# Shaping a nanobody against an archaeal LIM domain protein

The target is a LIM zinc-binding domain-containing protein from Candidatus Lokiarchaeota archaeon, or possibly one domain of it.

Target sequence: MSELVKCDVCGEEVPKDDSFSHAGKTLCEDCYIDAKMELKACDPMGVRSAKIIEEMTGKSGEESLTDEQKQIYDYIKSHDGAKKNDLADAFEMNEKEIENIFAILRRFELVKAEKRNEEIYLIPFN

Starting nanobody (VHH): QVQLQESGGGLVQAGGSLRLSCAASGSVSSILDAGWYRQAPGKQREFVAISLNGLIGYAGSVKGRFTISRDNAKNTVYLQMNSLEPEDTAVYYCNVGVGFGNYWGQGTQVTVSA

In silico complex, binder last:
Amino acid sequence: MSELVKCDVCGEEVPKDDSFSHAGKTLCEDCYIDAKMELKACDPMGVRSAKIIEEMTGKSGEESLTDEQKQIYDYIKSHDGAKKNDLADAFEMNEKEIENIFAILRRFELVKAEKRNEEIYLIPFN
Amino acid sequence: QVQLQESGGGLVQAGGSLRLSCAASGSVSSILDAGWYRQAPGKQREFVAISLNGLIGYAGSVKGRFTISRDNAKNTVYLQMNSLEPEDTAVYYCNVGVGFGNYWGQGTQVTVSA
């Protein structure tokens, strides 16, 4: 039995003989297979779909947004985050409409959710 | 929960056409991304077509022959397959995103005879 090593992606401990090297990382078999797939993005299929679109169109994530989505993205960036209800008020939308736009922005890895104290903020991804 | 039902598969001769449909039901608010994938026996599932934000992409092997479309009022995604070749034989899977949920159909068999 070889020593155990920890997968750099999922944290699973596996025997060294069952580990793989990829892009300078030590991976378990499942994460190695995932890393070899072209359009793999660390799990949500929505992110994978956005990556496919970026590759097929040659557009960046930001260039792939509608004008409305871009305005909301720019608002989030300029305010260093925003709550969902504040966005709904500012853009005269209901919260379901904001949720759908956030889902798109998240797919392109432009915006993510962050808990600040007891509130959820939509913030720039980077 | 969202349920997907594919239909429209079957046996067709090379050069023929099929139209696949994928109807979403259940808690469907709106379909954000939609796509088609296929898996031939003994092979990995491969990308065929994707639609997101009015942008469309196709795998090179089907570009110009297949067309993805959708009817948002019916929560249905389509794949029109023209000029079918025996190499298109596979189980075709619909994949859709609704909110942060991602859903797969059970697949429909397409068999193209020489």
């Amino acid at each position: 039995m070889s020593e155990l090593v920890k997968c750099d992606v999922c944290g699973e401990e596996v025997p060294k003989d069952d580990s793989f090297s990829h892009a300078g990382k030590t991976l378990c078999e499942d994460c190695y297979i995932d890393a070899k797939m072209e359009l793999k993005a660390c799990d949500p299929m929505g992110v994978r779909s956005a990556k496919i679109i970026e590759e097929m169109t040659g557009k960046s994530g930001e260039e792939s947004l509608t004008d409305e989505q871009k305005q909301i993205y720019d608002y989030i960036k300029s305010h260093d985050g925003a709550k969902k209800n504040d966005l709904a008020d500012a853009f005269e939308m209901n919260e379901k409409e904001i949720e759908n736009i956030f889902a798109i922005l998240r797919r392109f890895e432009l915006v993510k959710a962050e808990k600040r104290n007891e509130e959820i903020y939509l913030i720039p991804f980077n | 929960q969202v349920q997907l039902q594919e239909s429209g598969g079957g046996l067709v001769q090379a050069g023929g056409s099929l139209r696949l449909s994928c109807a979403a039901s259940g808690s469907v608010s709106s379909i954000l991304d939609a796509g088609w994938y296929r898996q031939a026996p003994g092979k990995q599932r491969e990308f065929v077509a994707i639609s997101l934000n009015g942008l469309i992409g196709y795998a090179g092997s089907v570009k110009g022959r297949f067309t993805i479309s959708r009817d948002n009022a019916k929560n249905t995604v389509y794949l029109q397959m023209n000029s079918l070749e025996p190499e298109d034989t596979a189980v075709y899977y619909c994949n859709v995103g609704v909110g942060f949920g991602n859903y797969w159909g059970q697949g429909t068999q397409v068999t193209v005879s020489a």

Numbering is sequential along each chain and follows no antibody scheme. The site is mostly helical: target Met45, Ile52, Ile53, Ile104 and Phe108 offer nonpolar surface, while Ser49, Ser64, Gln69 and Arg107 offer polar partners. The nanobody meets it with all three CDR loops and some framework residues.

Every structure and binding outcome here comes from computation, not measurement. Each mutant is compared with the parent, the best design up to that point.

## 1. L32Y+Y58L

Binder Leu32, in CDR1, rests against target Ile104 and Arg107, while Tyr58, in CDR2, only grazes target Met56. Carrying L32Y+Y58L, the binder is predicted to bind less well than the parent.

Tyr32 keeps target Ile104 but loses Arg107, and Leu58 remains peripheral. The ring may fit less well than leucine, though either substitution could be responsible.

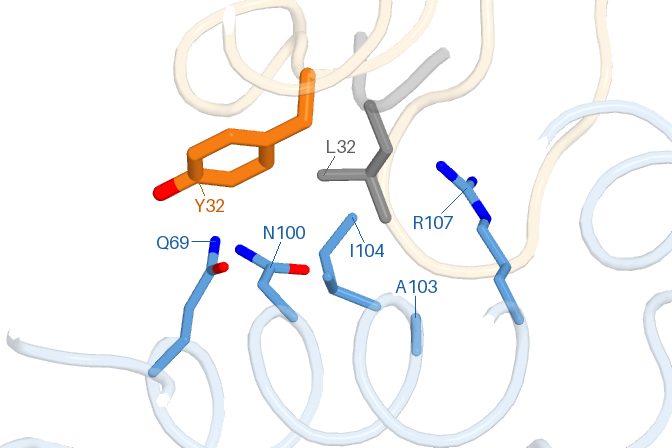
L32Y near target Ile104 and Arg107, with the old side chain gray, the new one orange and target residues blue. Only one of the repeated predictions is pictured each time, with dashes for its possible hydrogen bonds; the text counts only contacts that most of the models share.

## 2. L55Q+G57A

In CDR2, binder Leu55 lies against target Ile53 and Ser64, and Gly57 brushes Ile53 and Met56. One would expect this mutant to bind more tightly than the parent, and both substitutions carry forward.

Gln55 keeps the same partners, while Ala57 now packs against target Met56. The added methyl group plausibly fills a small nonpolar gap, but its effect is not isolated.

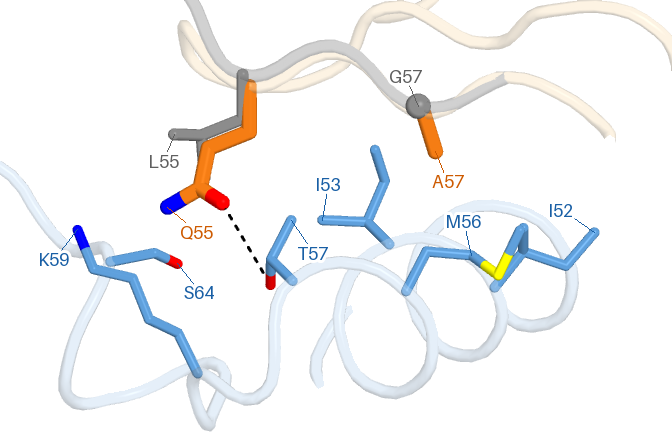
L55Q+G57A near target Ile53, Met56 and Ser64, with the old binder laid onto the new pose.

## 3. N53S+A57Q+Y103T

Binder Asn53, in CDR2, hydrogen-bonds to target Gln69 and the Ser64 backbone and touches Ile104. Ala57 meets target Met56, and Tyr103, in CDR3, has no lasting contact. The predicted effect on binding is neutral, so the parent stays.

Ser53 preserves both hydrogen bonds, and Gln57 touches target Ile53 as well as Met56. A small polar residue seems sufficient at binder position 53.

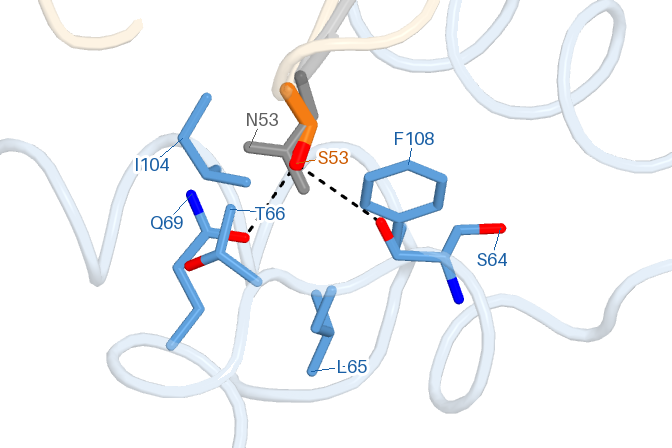
N53S near target Ser64, Gln69, Ile104 and Phe108.

## 4. L32I+L52A+G97S

Binder Leu32 contacts target Asn100 and Arg107. Leu52, in CDR2, nestles among target Ala50, Ile53 and Phe108, and Gly97, in CDR3, skims Arg107. With these substitutions, modelled binding is severely impaired.

No reliable complex emerges, so new contacts cannot be read. Shrinking Leu52 could leave a hydrophobic cavity, but the other changes may also contribute.

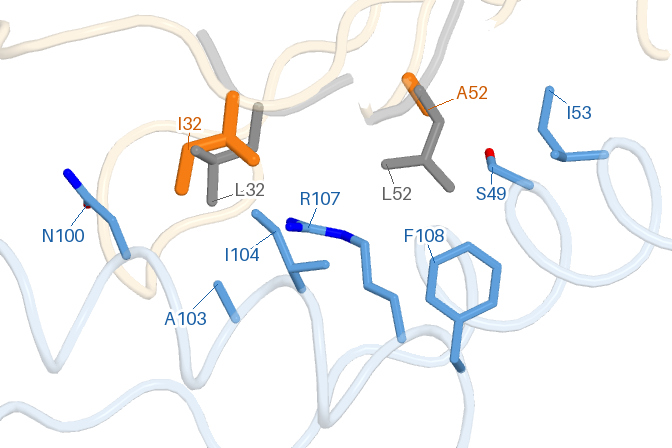
L32I+L52A near target Ile53, Asn100, Arg107 and Phe108.

## 5. N53E+A59Y+F100L

Binder Asn53 bonds to target Ser64 and Gln69, while Ala59, in CDR2, makes no consistent contact. Phe100, in CDR3, lies on target Phe102, Ala103 and Arg106. One would expect the mutant to bind about as tightly as the parent, which is retained.

The pose shifts. Glu53 keeps only the bond to target Gln69, Tyr59 bonds to the target Asp30 backbone, and Leu100 retains phenylalanine's partners. Gains and losses may cancel.

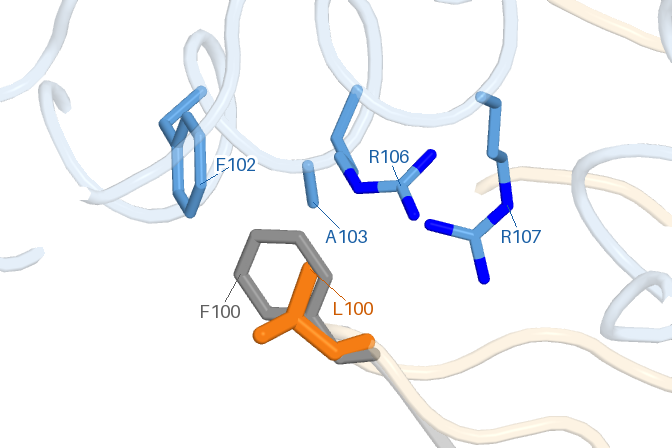
F100L near target Phe102, Ala103 and Arg106, with the old binder laid onto the new pose.

## 6. D33L+N102S

Binder Asp33, in CDR1, forms a salt bridge with target Arg107, and Asn102, in CDR3, leans on target Met45. The pair is predicted to be favorable and becomes part of the parent.

Leu33 packs against target Ser49, Ser102 lightly touches Asp43 and Met45, and binder framework Tyr37 gains a hydrogen bond to target Ser49. The salt bridge is evidently dispensable, perhaps because stripping water from aspartate costs much of what charge pairing returns.

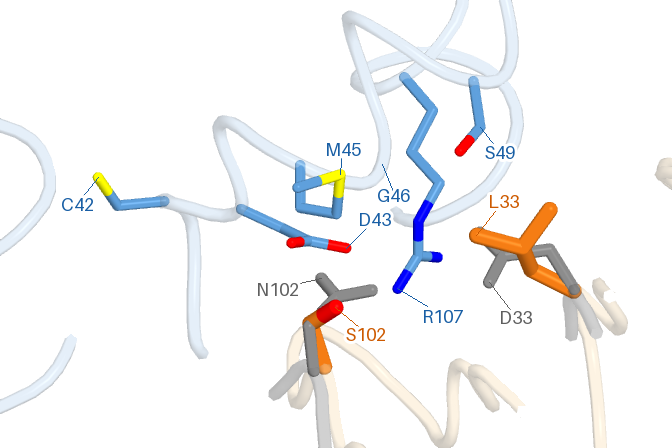
D33L+N102S near target Asp43, Met45, Ser49 and Arg107.

## 7. L33S+I50L+F100I

Binder Leu33 meets target Ser49, and Ile50, in CDR2, covers Ser49, Ile52 and Ile53. Phe100 now spans target Lys40, Ala41, Phe102, Ala103 and Arg106. Carrying these substitutions, the binder falls below the parent in predicted binding.

Leu50 keeps its partners and Ile100 contacts fewer. Ser33 no longer packs on target Ser49, and the bond from binder Tyr37 disappears. Position 33 may need nonpolar bulk.

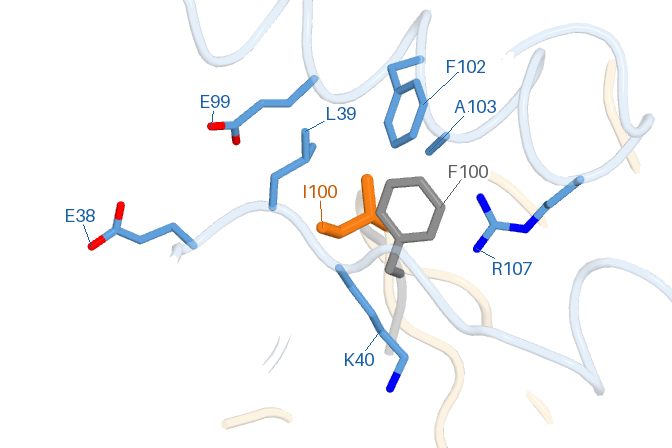
F100I near target Leu39, Lys40, Phe102 and Ala103.

## 8. L32S+Q55L

Binder Leu32 touches target Asn100, and Gln55 sits against target Ile53, Lys59 and Ser64. One would expect this mutant to bind more weakly than the parent.

Ser32 touches target Ile104 and hydrogen-bonds to Arg107, while Leu55 keeps glutamine's partners. These contacts do not explain the decline, and an added hydrogen bond is no guarantee of improvement.

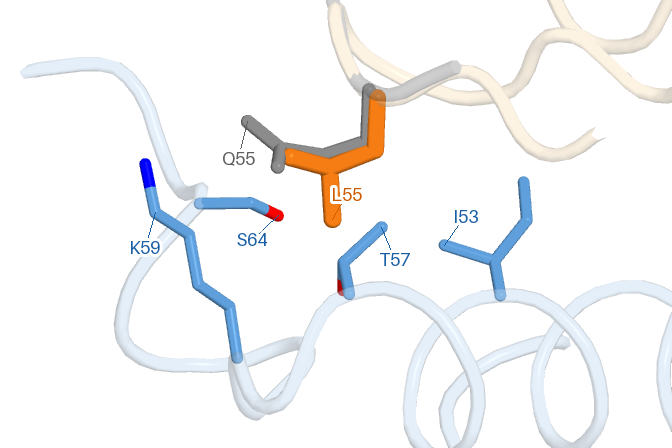
Q55L near target Ile53, Lys59 and Ser64.

## 9. G99V+F100Y

In CDR3, the backbone of binder Gly99 bonds to target Arg107, and Phe100 lies across the patch around target Lys40 and Phe102. Computed binding is essentially unaffected, leaving the parent in place.

Val99 meets target Glu99 and Asn100, and Tyr100 moves to Leu39. The backbones of binder Val98 and Gly101 now engage target Arg107, suggesting that the loop has alternative, comparable arrangements.

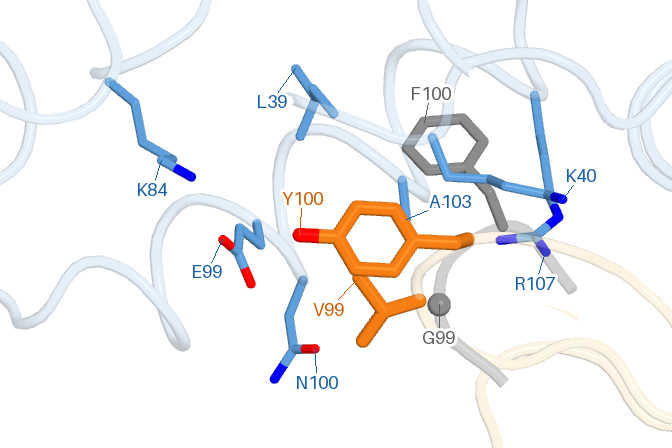
G99V+F100Y near target Leu39, Glu99, Asn100 and Arg107.

## 10. S29P+N53R+V98P

Binder Ser29, in CDR1, grazes target Lys96 and Asn100, and Val98 grazes Arg107. Asn53 bonds to target Ser64 and Gln69 beside Ile104 and Phe108. With all three replaced, the binder is greatly impaired in predicted binding.

The complex cannot be modelled with confidence. Arginine may be too long for a spot that accepts serine and glutamate, or the prolines may distort their loops.

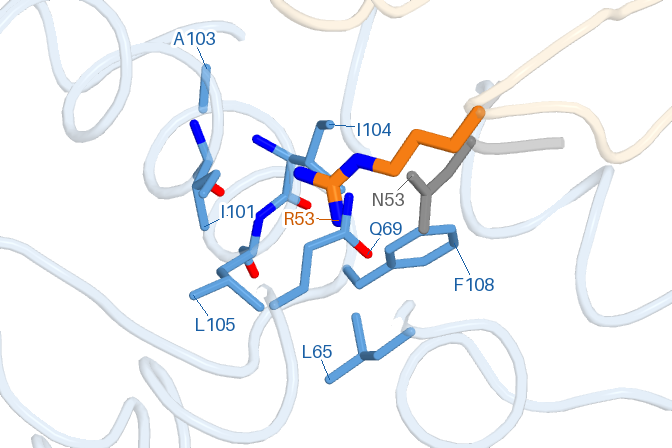
N53R near target Gln69, Ile104 and Phe108, with the mutant laid onto the parent's pose.

## 11. L32G+L52Y

Binder Leu32 rests on target Asn100, and Leu52 on Ala50 and Phe108. One would expect the mutant to bind far more weakly than the parent.

Gly32 loses contact. Tyr52 packs against target Ile104, Arg107 and Phe108 and bonds to Arg107, but binder Asn53 loses its bond to the target Ser64 backbone. Accommodating the hydroxyl may displace CDR2, or glycine may loosen CDR1.

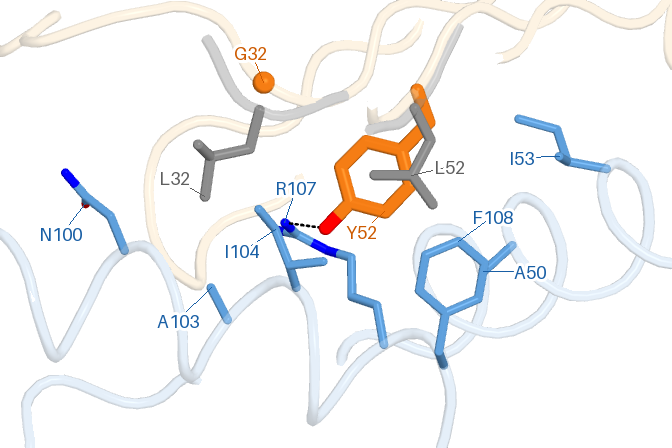
L32G+L52Y near target Asn100, Ile104, Arg107 and Phe108.

## 12. S30D+Y103D

Binder Ser30, in CDR1, just reaches target Asn100, while Tyr103 has no persistent partner. The two aspartates are predicted to be unfavorable.

Neither holds a contact, so direct interactions explain little. Added negative charge may be unwelcome near an already acidic target.

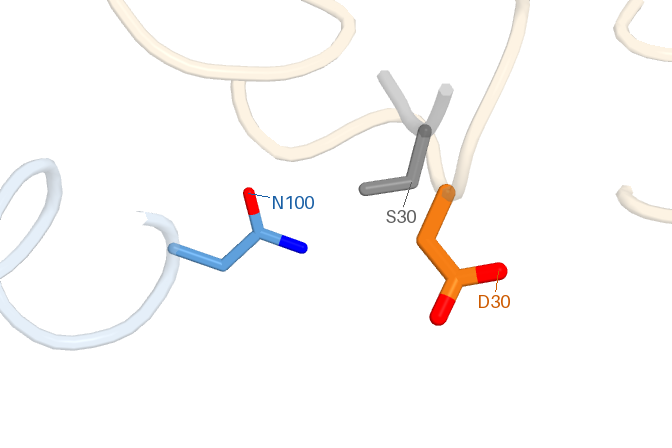
S30D near target Asn100.

## 13. L52F+Q55Y+G99A

Binder Leu52 contacts target Ala50 and Phe108, Gln55 contacts Ile53, Lys59 and Ser64, and the Gly99 backbone bonds to Arg107. Carrying this trio, the binder improves in predicted binding and becomes the parent.

Phe52 keeps leucine's partners and adds target Ile104 and Arg107. Tyr55 adds target Thr57 and a hydrogen bond to Lys59. Ala99 meets target Glu99, while the binder Val98 and Gly101 backbones take over Arg107. The rings probably fill the site more fully, though the credit cannot be divided. Since Phe52 lacks tyrosine's hydroxyl, either that group or Gly32 remains a plausible cause of the loss in mutant 11.

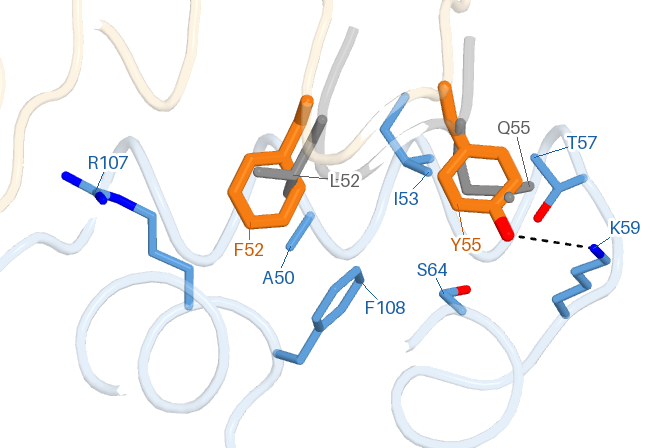
L52F+Q55Y near target Ala50, Thr57, Lys59, Arg107 and Phe108.

## 14. G101W+S102H

In CDR3, the binder Gly101 backbone bonds to target Arg107, and Ser102 now bonds to target Asp43. One would expect this mutant to hold the target more weakly than the parent does.

Trp101 contacts target Lys40, and His102 keeps the Asp43 bond while packing against Met45. However, binder positions 98 and 101 lose their bonds to target Arg107, with only Ala99 stepping in, and Tyr37 loses Ser49. The added bulk may reshape the loop.

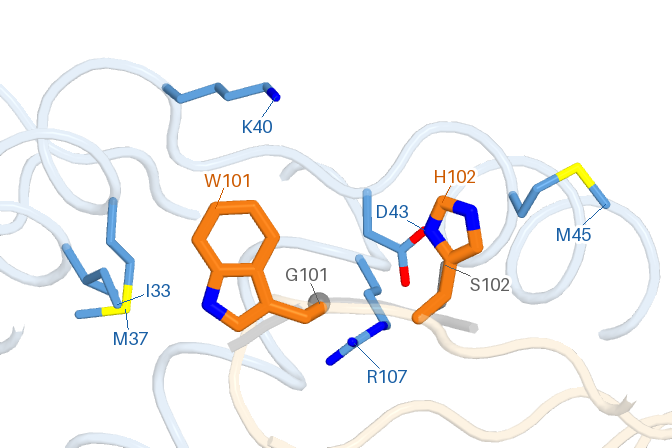
G101W+S102H near target Lys40, Asp43, Met45 and Arg107.

## 15. N95F+S102Y

Binder Asn95, in CDR3, brushes target Met45, and Ser102 bonds to target Asp43. The modelled effect of the two substitutions on binding is unfavorable.

Both rings contact target Met45, and Tyr102 also meets Lys40, Asp43 and Pro44. Yet the Asp43 hydrogen bond goes, as do the binder Tyr37 bond to target Ser49 and binder Phe47 packing on target Met56. Bulk here may push the framework away.

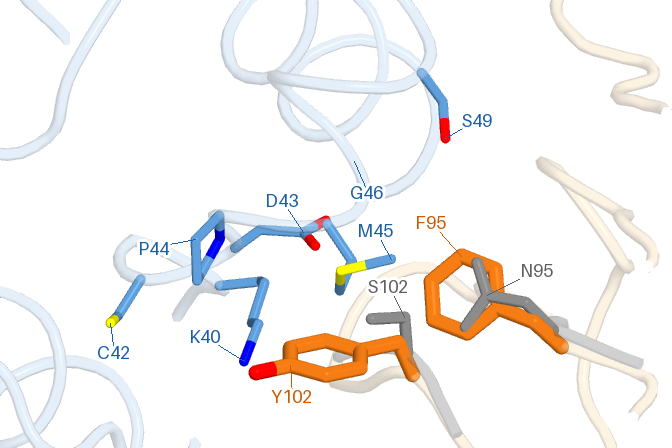
N95F+S102Y near target Lys40, Asp43, Pro44 and Met45.

## 16. I56Y+F100L

Binder Ile56, in CDR2, skims target Ile53, and Phe100 now lies on target Glu38, Leu39 and Glu99. Carrying I56Y+F100L, the binder is about unchanged in predicted binding, so the parent stands.

Tyr56 stays peripheral and Leu100 keeps only target Leu39, again suggesting that position 100 needs no ring.

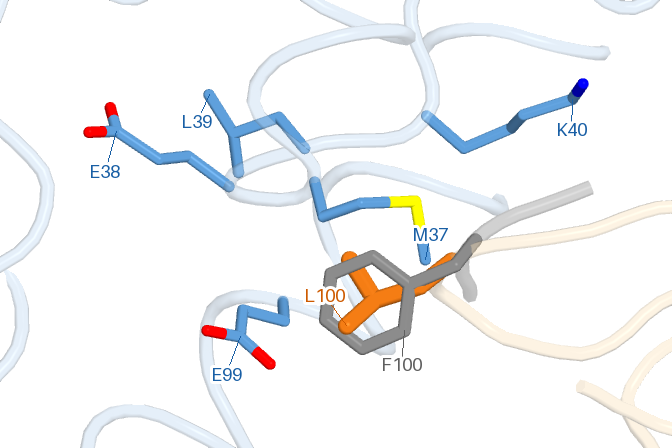
F100L near target Glu38, Leu39 and Glu99.

## The best design and what the target favors

Mutant 13 is the best overall, with a confidently modelled interface and far better predicted binding than the start. It carries D33L+L52F+L55Y+G57A+G99A+N102S.

Final sequence: QVQLQESGGGLVQAGGSLRLSCAASGSVSSILLAGWYRQAPGKQREFVAISFNGYIAYAGSVKGRFTISRDNAKNTVYLQMNSLEPEDTAVYYCNVGVAFGSYWGQGTQVTVSA

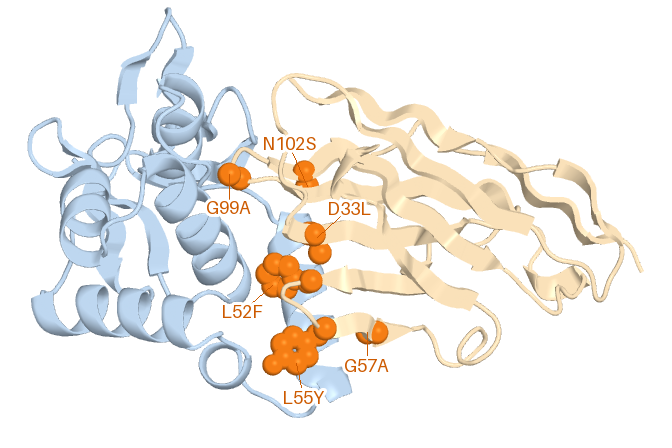
The final complex, with the target pale blue, the binder pale orange and side chains that differ from the start as orange spheres.

Because substitutions come in groups, preferences at single positions are inferences. The predictions favor a largely nonpolar CDR2 surface: binder Ile50 over target Ile52 and Ile53, Phe52 against target Ala50, Ile104 and Phe108, Tyr55 beside target Ile53 and Lys59, and Ala57 on target Met56. Binder position 53 suits a compact polar residue bonding to target Ser64 and Gln69. In CDR1, leucine is favored at both 32 and 33.

Binder framework Tyr37, Phe47 and Trp104 cover the target helix from Met45 to Met56, and the Tyr37 bond to target Ser49 is lost in several mutants predicted to be weaker. CDR3 fares best with small residues at 101 and 102, bonding to target Arg107 through the backbone and to Asp43 through serine, while position 100 tolerates leucine, phenylalanine or tyrosine.

The predictions argue against replacing binder Leu32, placing alanine or tyrosine at 52, crowding 95, 101 and 102 with rings, adding peripheral aspartates, and combining loop prolines with arginine at 53.